# Designing a minibinder for a NUDIX domain-containing protein

The target is a NUDIX domain-containing protein from Paenactinomyces guangxiensis.

Target sequence: MGYTQGIRNWLGHRPHLLVGAHVLVINEKDQLLLQQGAEGSWVLPGGLLIRGETLEDTARRQVYEQTGLVIGDLHLVRVFSGEKCRVTNEDQKYIVATVYVTRDILGNVQGYGTEFKKVHYFDFTKLPKNIDLRFQDFIEAYQQLMLQGSLSKLF

Starting binder sequence: DEELLRWFRRFLRALLRDMDPPRAEEIGQPAADAFLEYGRRKGYDVTEDEIERARREVLEELR

In silico complex, binder last:
Amino acid sequence: MGYTQGIRNWLGHRPHLLVGAHVLVINEKDQLLLQQGAEGSWVLPGGLLIRGETLEDTARRQVYEQTGLVIGDLHLVRVFSGEKCRVTNEDQKYIVATVYVTRDILGNVQGYGTEFKKVHYFDFTKLPKNIDLRFQDFIEAYQQLMLQGSLSKLF
Amino acid sequence: DEELLRWFRRFLRALLRDMDPPRAEEIGQPAADAFLEYGRRKGYDVTEDEIERARREVLEELR
């Protein structure tokens, strides 16, 4: 068994602990950008860190790939780890997620380089009911910071 | 502005990774256009020639 095949076999039998970034992208009308996945659930744009990136680099790249938007300044909401970072229906995959928020946006939403069916801005008072549970936690964390006044100066 | 150009190069390397040259050309040009527009809107001192040079350098690195 070759070196590369041995690594792949080893990883297939153990939990994968990965790192990613997700972004609450908020426009000038205070609306939140969500993407609808193939199974119909709404999620935040974002994805996994690749070698050589900072998490901010990951966030900016993933948002561009998935939505066509260039985002600049990012503000930390929270890092999620532990059991809450387990990917639903994938018992061997855990993603530590760094969650950012930004209003520093250029461009219009489009599907450049993405397979998502819909990308849409929602009022926080009219969020879709079928937001994936993990992303509900991310959104709630942002809302708690806003209620506490921790981010109000930035927005 | 060297800060925006460094960011653009990192972004482009990651975006175009694992692409063959025709695909990398096709995807890289719109990304360069978007960064030039962003830089100008945010007041960065960046020119089309600088962005184009950075794009070509990244494409050469990835070959």

None of these binders has been made or tested, so every structure and outcome is a computed prediction.

## Around the target's Asp57, Tyr64 and Asp104

Problem: Arg10, in the binder's helix 1, forms a salt bridge with the target's Asp57. How does changing Arg10 to Gln compare with the parent sequence, meaning the best design so far?

Solution: Predicted affinity decreases, so the parent stays. Gln10 only grazes the target's Gly52, Glu53 and Asp57, and the lost charge pairing is the likely cost.

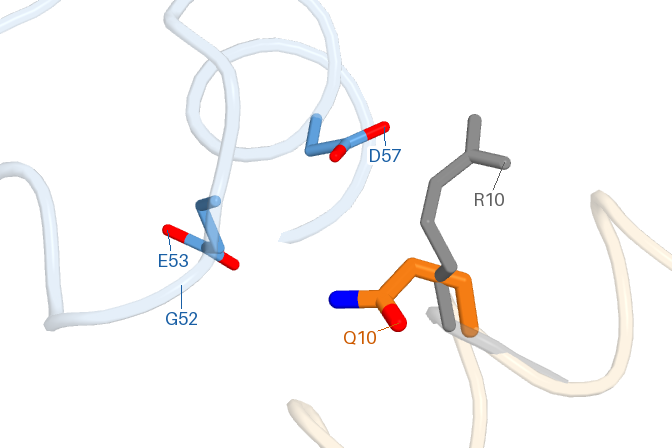
Arg10 to Gln near the target's Gly52, Glu53 and Asp57, with the old side chain gray, the new one orange and target residues blue. These views use one predicted model apiece and draw its polar contacts as dashes; the description keeps to bonds found in a majority of the models.

Problem: Ala34, in the binder's helix 2, lightly brushes the target's Tyr64, Val70 and Leu106. What does Ala34 to Asp do?

Solution: The modelled interface improves, and this variant becomes the parent. Asp34 rests against Tyr64 and hydrogen-bonds to it. A carboxylate is a good partner for a tyrosine hydroxyl, which probably explains the gain.

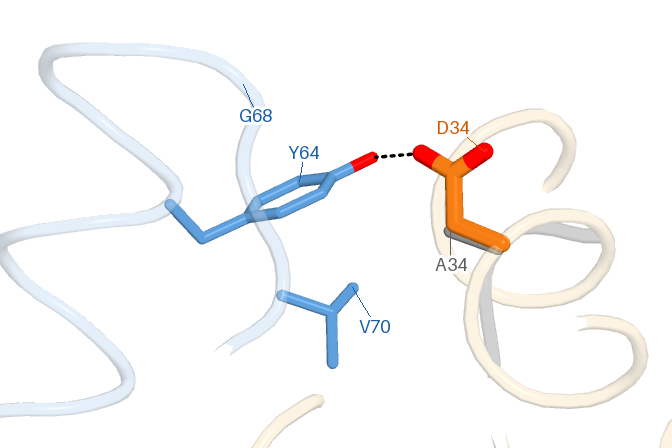
Ala34 to Asp beside the target's Tyr64, Gly68 and Val70.

Problem: The binder's Arg10 pairs with the target's Asp57, and Arg17 meets Ile50. In helix 2, Tyr38 covers the target's Val70, Gly72 and Leu106 and hydrogen-bonds to Asp104, which also pairs with Lys42. What follows from Arg10 to Gln, Arg17 to His, Tyr38 to Phe and Lys42 to Arg?

Solution: The variant comes out far behind in the prediction and is dropped. It cannot be placed reliably on the target. Gln10 is already unfavorable alone, and Phe38 lacks the hydroxyl for Asp104, but the four effects cannot be separated.

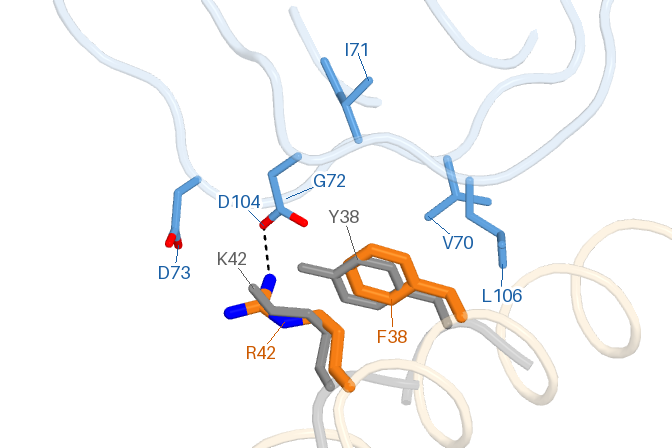
Tyr38 to Phe and Lys42 to Arg near the target's Val70, Gly72, Asp104 and Leu106.

## Helix 1 and the contact with the target's Leu106

Problem: In helix 1, the binder's Phe11 lies against the target's Arg60, Arg61 and Tyr64, while Ala14 skims Ile50, Glu53 and Arg61. How do Phe11 to Arg and Ala14 to Arg fare together?

Solution: The pair is predicted to be very harmful and is discarded. No dependable binding position emerges. Adding positive charges beside the target's arginines plausibly causes repulsion.

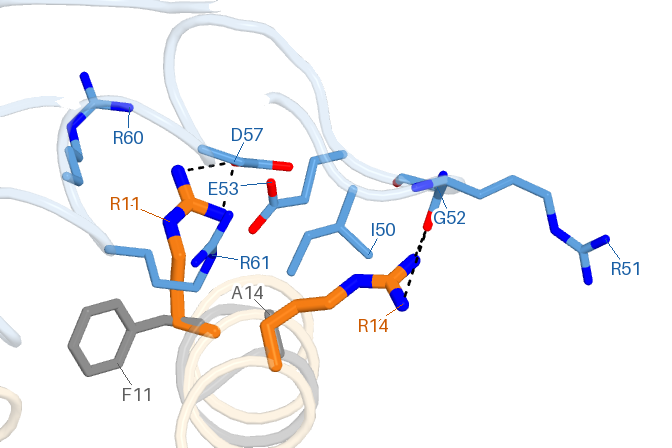
Phe11 to Arg and Ala14 to Arg near the target's Glu53, Arg60 and Arg61.

Problem: The binder's Trp7, early in helix 1, leans on the target's Arg60 and Gly72. What is the effect of Trp7 to Ser?

Solution: The modelled interface deteriorates sharply, and Trp7 stays. Ser7 makes no lasting contact with the target, perhaps because it is too short to reach Arg60. Serine also favors helices only weakly.

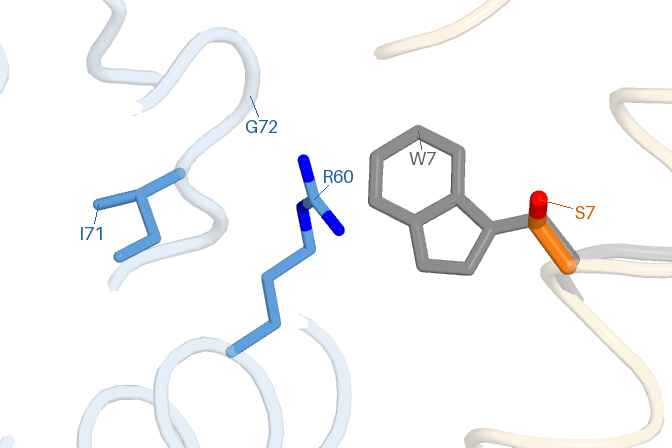
Trp7 to Ser near the target's Arg60, Ile71 and Gly72.

Problem: Arg41, in the binder's helix 2, lies along the target's Leu106. What happens with Arg41 to Ile?

Solution: This variant scores below the parent and is set aside. Although hydrophobic, Ile41 hardly reaches Leu106. Its short, branched shape seems to fit less well than arginine's flexible chain.

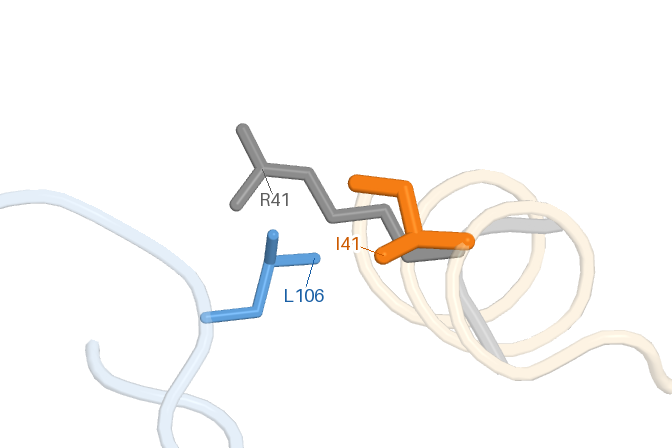
Arg41 to Ile beside the target's Leu106.

Problem: The binder's Ala14 skims the target's Ile50, Glu53 and Arg61, and its terminal Arg63 has no stable target contact. What comes of Ala14 to Gly with Arg63 to Gln?

Solution: Predicted affinity increases, and both mutations enter the parent. Gly14 keeps those faint contacts and also brushes the target's Glu65, while Gln63 remains uninvolved. The contacts do not explain the gain or show which mutation provides it.

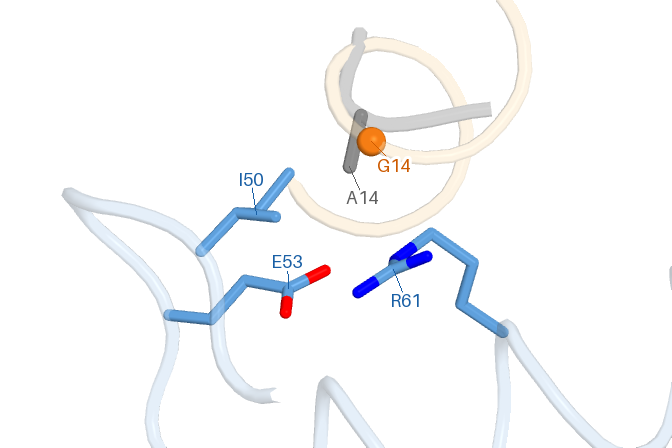
Ala14 to Gly near the target's Ile50, Glu53 and Arg61.

Problem: The binder's Trp7 meets the target's Arg60 and Gly72, Gly14 sits near Arg61, Asp34 bonds to Tyr64, and Arg41 touches Leu106 and bonds to the Ile105 backbone. What results from Trp7 to Gln, Gly14 to Lys, Asp34 to Tyr and Arg41 to Leu?

Solution: The variant falls far behind in the prediction, leaving the parent unchanged. Its placement is uncertain. Removing the Asp34 carboxylate and putting lysine near Arg61 are plausible causes, though neither is isolated.

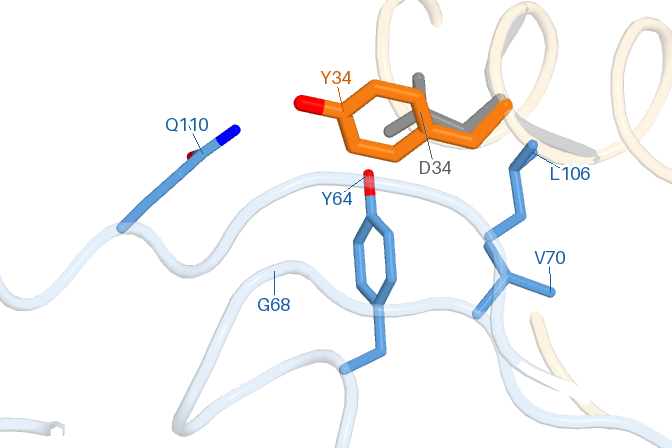
Asp34 to Tyr, overlaid on the parent's pose, near the target's Tyr64, Val70 and Leu106.

## The rim and the center of the interface

Problem: The binder's Arg17 touches the target's Ile50 and pairs with Glu65, but lies near the like-charged Arg61. Its Glu37, in helix 2, touches Leu106. How do Arg17 to Glu and Glu37 to Ser fare?

Solution: Predicted affinity decreases, so neither is kept. Glu17 only grazes Ile50, and Ser37 only grazes Leu106. Losing the Glu65 salt bridge may outweigh any relief from repulsion by Arg61, though Ser37 could also contribute.

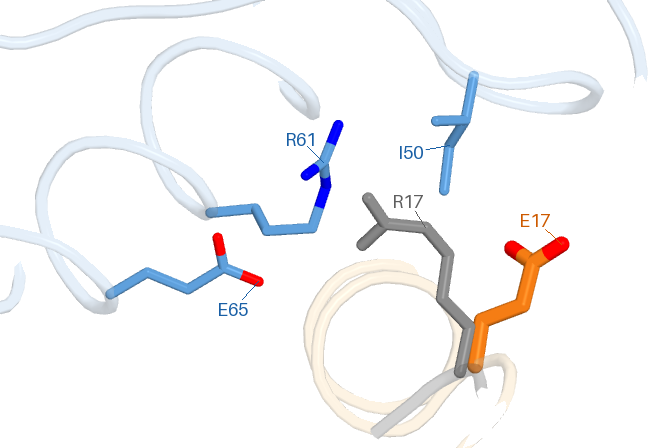
Arg17 to Glu near the target's Ile50, Arg61 and Glu65.

Problem: Met19, in the loop after the binder's helix 1, has no lasting target contact. Does Met19 to Leu matter?

Solution: The mutation is predicted to be harmless but brings no clear gain, so Met19 stays. Leu19 is likewise out of contact, which fits a neutral swap of similar hydrophobic residues.

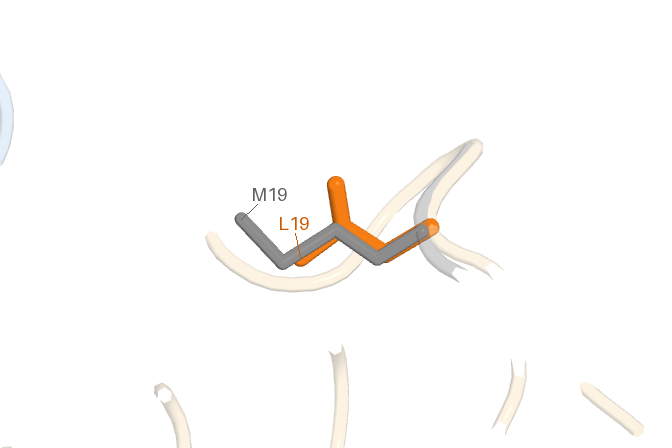
Met19 to Leu, with no target residue close enough to draw.

Problem: The binder's Arg10 pairs with the target's Asp57, Gly14 skims Glu53 and its surroundings, Asp34 bonds to Tyr64, and Tyr38 spans Val70, Gly72, Asp104 and Leu106. What is predicted for Arg10 to His, Gly14 to Tyr, Asp34 to Ile and Tyr38 to His?

Solution: The modelled interface deteriorates greatly, and the variant is rejected. The binder shifts: His10 hydrogen-bonds to Asp57, Tyr14 bonds to the target's Gly52 backbone, Ile34 moves onto Val70, Leu106 and Gly107, and His38 retains only Leu106. The binder's Trp7 and Phe11 lose their contacts with the target's Arg60 and Arg61, respectively. The new contacts apparently cannot replace the original arrangement.

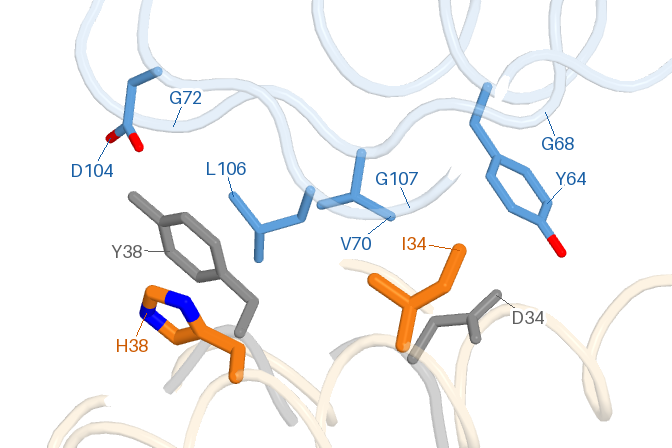
Asp34 to Ile and Tyr38 to His near the target's Tyr64, Val70, Asp104 and Leu106.

Problem: The binder's Glu37 rests against the target's Leu106. What does Glu37 to Ala do by itself?

Solution: The variant scores level with the parent, which is retained. Ala37 scarcely touches Leu106, suggesting that this contact contributes little.

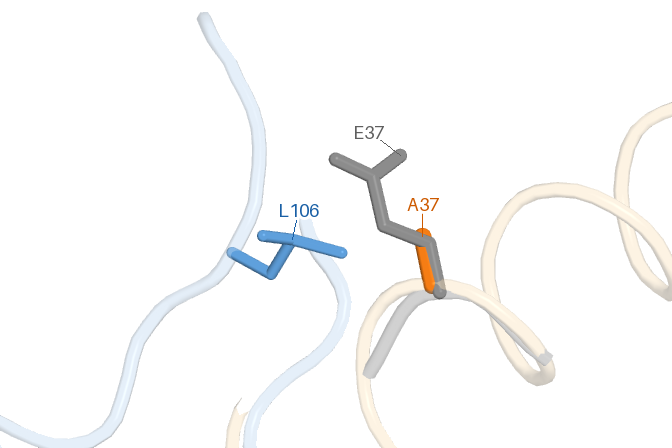
Glu37 to Ala beside the target's Leu106.

Problem: In helix 1, the binder's Leu15 sits against the target's Tyr64 and Glu65, and Arg17 contacts Ile50 and Glu65. What about Leu15 to Asn with Arg17 to Asn?

Solution: Predicted affinity decreases steeply, and both are discarded. The model finds no convincing placement. Short, polar asparagines probably supply neither the hydrophobic cover for Tyr64 nor a partner charge for Glu65.

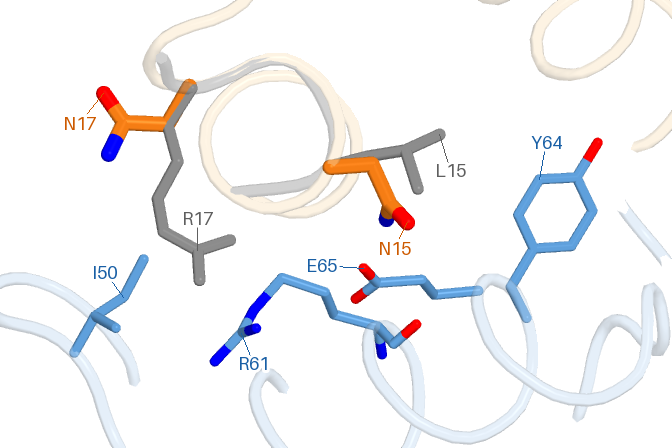
Leu15 to Asn and Arg17 to Asn near the target's Ile50, Tyr64 and Glu65.

## Along the target's Arg60, Tyr64 and Val70

Problem: The binder's Phe11 contacts the target's Arg60, Arg61 and Tyr64, and Pro30 in helix 2 brushes Tyr64. Its Asp20 in a loop and Ile51 in helix 3 make no stable target contact. How does a variant with Phe11 to Leu, Asp20 to Ser, Pro30 to Gln and Ile51 to Met compare?

Solution: It comes out ahead in the prediction and becomes the parent. Leu11 keeps the same partners, Gln30 still brushes Tyr64, and Ser20 and Met51 remain out of contact. The binder's Phe35 now meets the target's Val70, while Tyr38 leaves Gly72. A subtle repacking may help, but no single mutation can be credited.

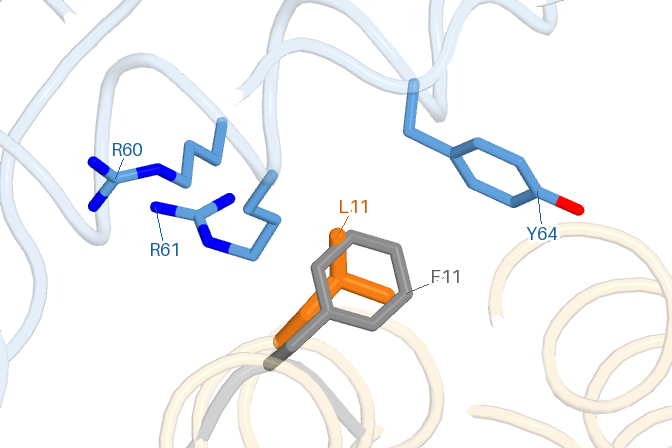
Phe11 to Leu beside the target's Arg60, Arg61 and Tyr64.

Problem: The binder's Trp7 still leans on the target's Arg60 and Gly72. What does Trp7 to Gln do alone?

Solution: Predicted affinity is essentially unchanged, and the parent stays. Gln7 only grazes Arg60, so the large ring appears dispensable here. Glutamine is longer and more helix-friendly than serine, which may explain their different results, although the parent has also changed.

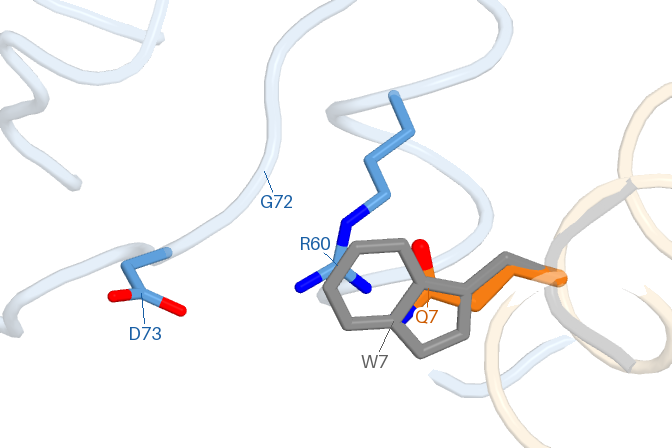
Trp7 to Gln near the target's Arg60, Gly72 and Asp73.

Problem: The binder's Leu15 meets the target's Tyr64 and Glu65, Phe35 meets Val70, Tyr38 spans Val70, Asp104 and Leu106, and Arg41 touches Leu106. What follows from Leu15 to Asp, Phe35 to Met, Tyr38 to Thr and Arg41 to Lys?

Solution: The combination is predicted to be severely harmful and is dropped. No reliable complex emerges. Asp15 would put a negative charge beside Glu65, and Thr38 is probably too short to do tyrosine's work, though the individual costs are unknown.

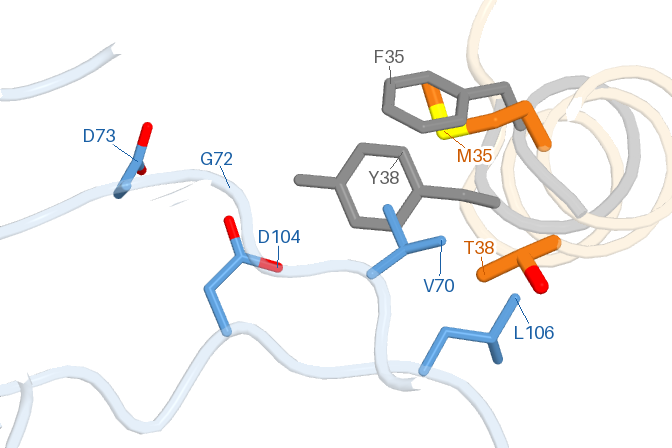
Tyr38 to Thr and Phe35 to Met, overlaid on the parent's pose, near the target's Val70, Asp104 and Leu106.

Problem: The binder's Gly14 skims the target's Ile50, Glu53 and Arg61, and Asp34 hydrogen-bonds to Tyr64. How do Gly14 to Phe and Asp34 to Ser fare?

Solution: The variant scores far below the parent and is not kept. Phe14 settles against the target's Ile50, Gly52 and Glu53, but Ser34 loses the hydrogen bond, and the binder's Leu11 also parts from Tyr64. A loosened hold on Tyr64 seems to outweigh the added contact.

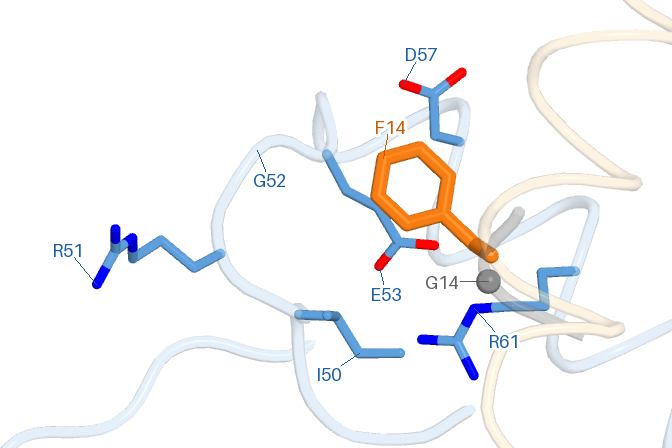
Gly14 to Phe near the target's Ile50, Gly52 and Glu53.

Problem: The binder's terminal Asp1 has no lasting target contact, Trp7 meets the target's Arg60 and Gly72, and Glu37 and Arg41 both touch Leu106. What comes of Asp1 to Ser, Trp7 to Gln, Glu37 to Ala and Arg41 to His?

Solution: The modelled interface improves, and all four mutations are carried forward. Ser1 stays out of contact, Gln7 rests on Arg60, Ala37 grazes Leu106, and His41 lies against it. Gln7 and Ala37 are each neutral alone, so the gain may come from Ser1, His41 or the combination. The contacts do not settle which.

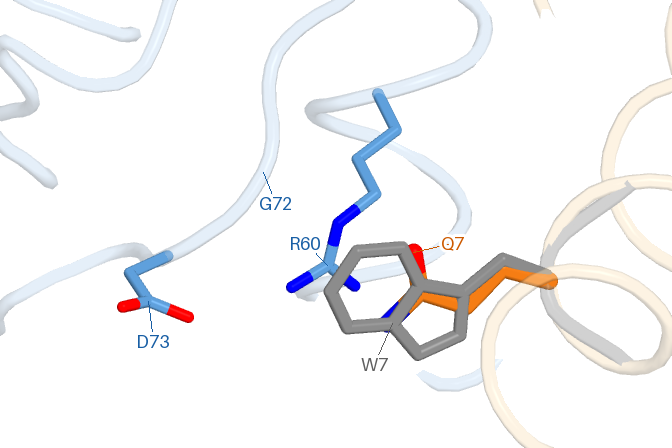
Trp7 to Gln near the target's Arg60, Gly72 and Asp73.

Problem: The binder's Leu11 touches the target's Arg60, Arg61 and Tyr64, and Ala31 in helix 2 nestles against Tyr64, bonding to it through the backbone. Ala37 grazes the target's Leu106, and Tyr38 spans Val70, Asp104 and Leu106. What results from Leu11 to Tyr, Ala31 to Arg, Ala37 to Val and Tyr38 to Gln?

Solution: Predicted affinity decreases greatly, and the parent stands. The variant's position on the target is unresolved. Larger residues at 11 and 31 may crowd Tyr64, and Gln38 gives up the aromatic ring, but none is tested alone.

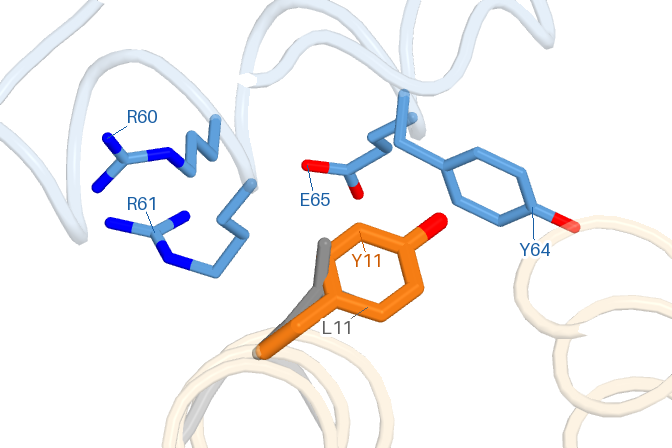
Leu11 to Tyr, overlaid on the parent's pose, near the target's Arg60, Arg61, Tyr64 and Glu65.

## The whole interface

The best design is the variant that adds Ser1, Gln7, Ala37 and His41 to the inherited Leu11, Gly14, Ser20, Gln30, Asp34, Met51 and Gln63. It scores far above the starting binder, and its interface is predicted with confidence.

Final binder sequence: SEELLRQFRRLLRGLLRDMSPPRAEEIGQQAADDFLAYGRHKGYDVTEDEMERARREVLEELQ

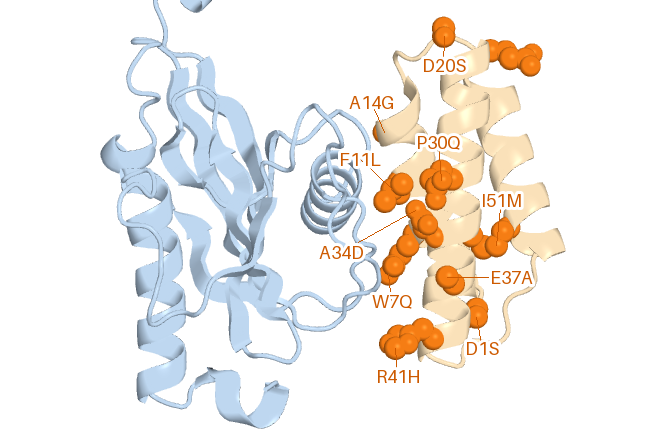
The final complex, with the target pale blue, the binder pale orange and the side chains that differ from the start as orange spheres.

The predictions favor a binder that surrounds the target's Tyr64 with hydrophobic leucines at 11 and 15, a small alanine at 31 and a hydrogen-bonding aspartate at 34. Asp34 is the only mutation predicted to be helpful on its own.

Along helix 1, they favor Arg10 for the target's Asp57, Arg17 beside Ile50, and a small residue at 14. Position 7, next to the target's Arg60, accepts Trp or Gln. Along helix 2, they favor Phe35 against the target's Val70, Tyr38 for both hydrophobic contact and a hydrogen bond to Asp104, Lys42 paired with Asp104, and Arg or His at 41 against Leu106. Positions 19 and 37 tolerate Leu and Ala, respectively.

The clearest mutations to avoid are Ser7, Gln10 and Ile41, each predicted to be harmful alone. The predictions also disfavor bulky residues at 14, polar residues at 15, added positive charge near the target's Arg60 and Arg61, and replacement of Asp34 or Tyr38, although that evidence comes from variants with several mutations at once.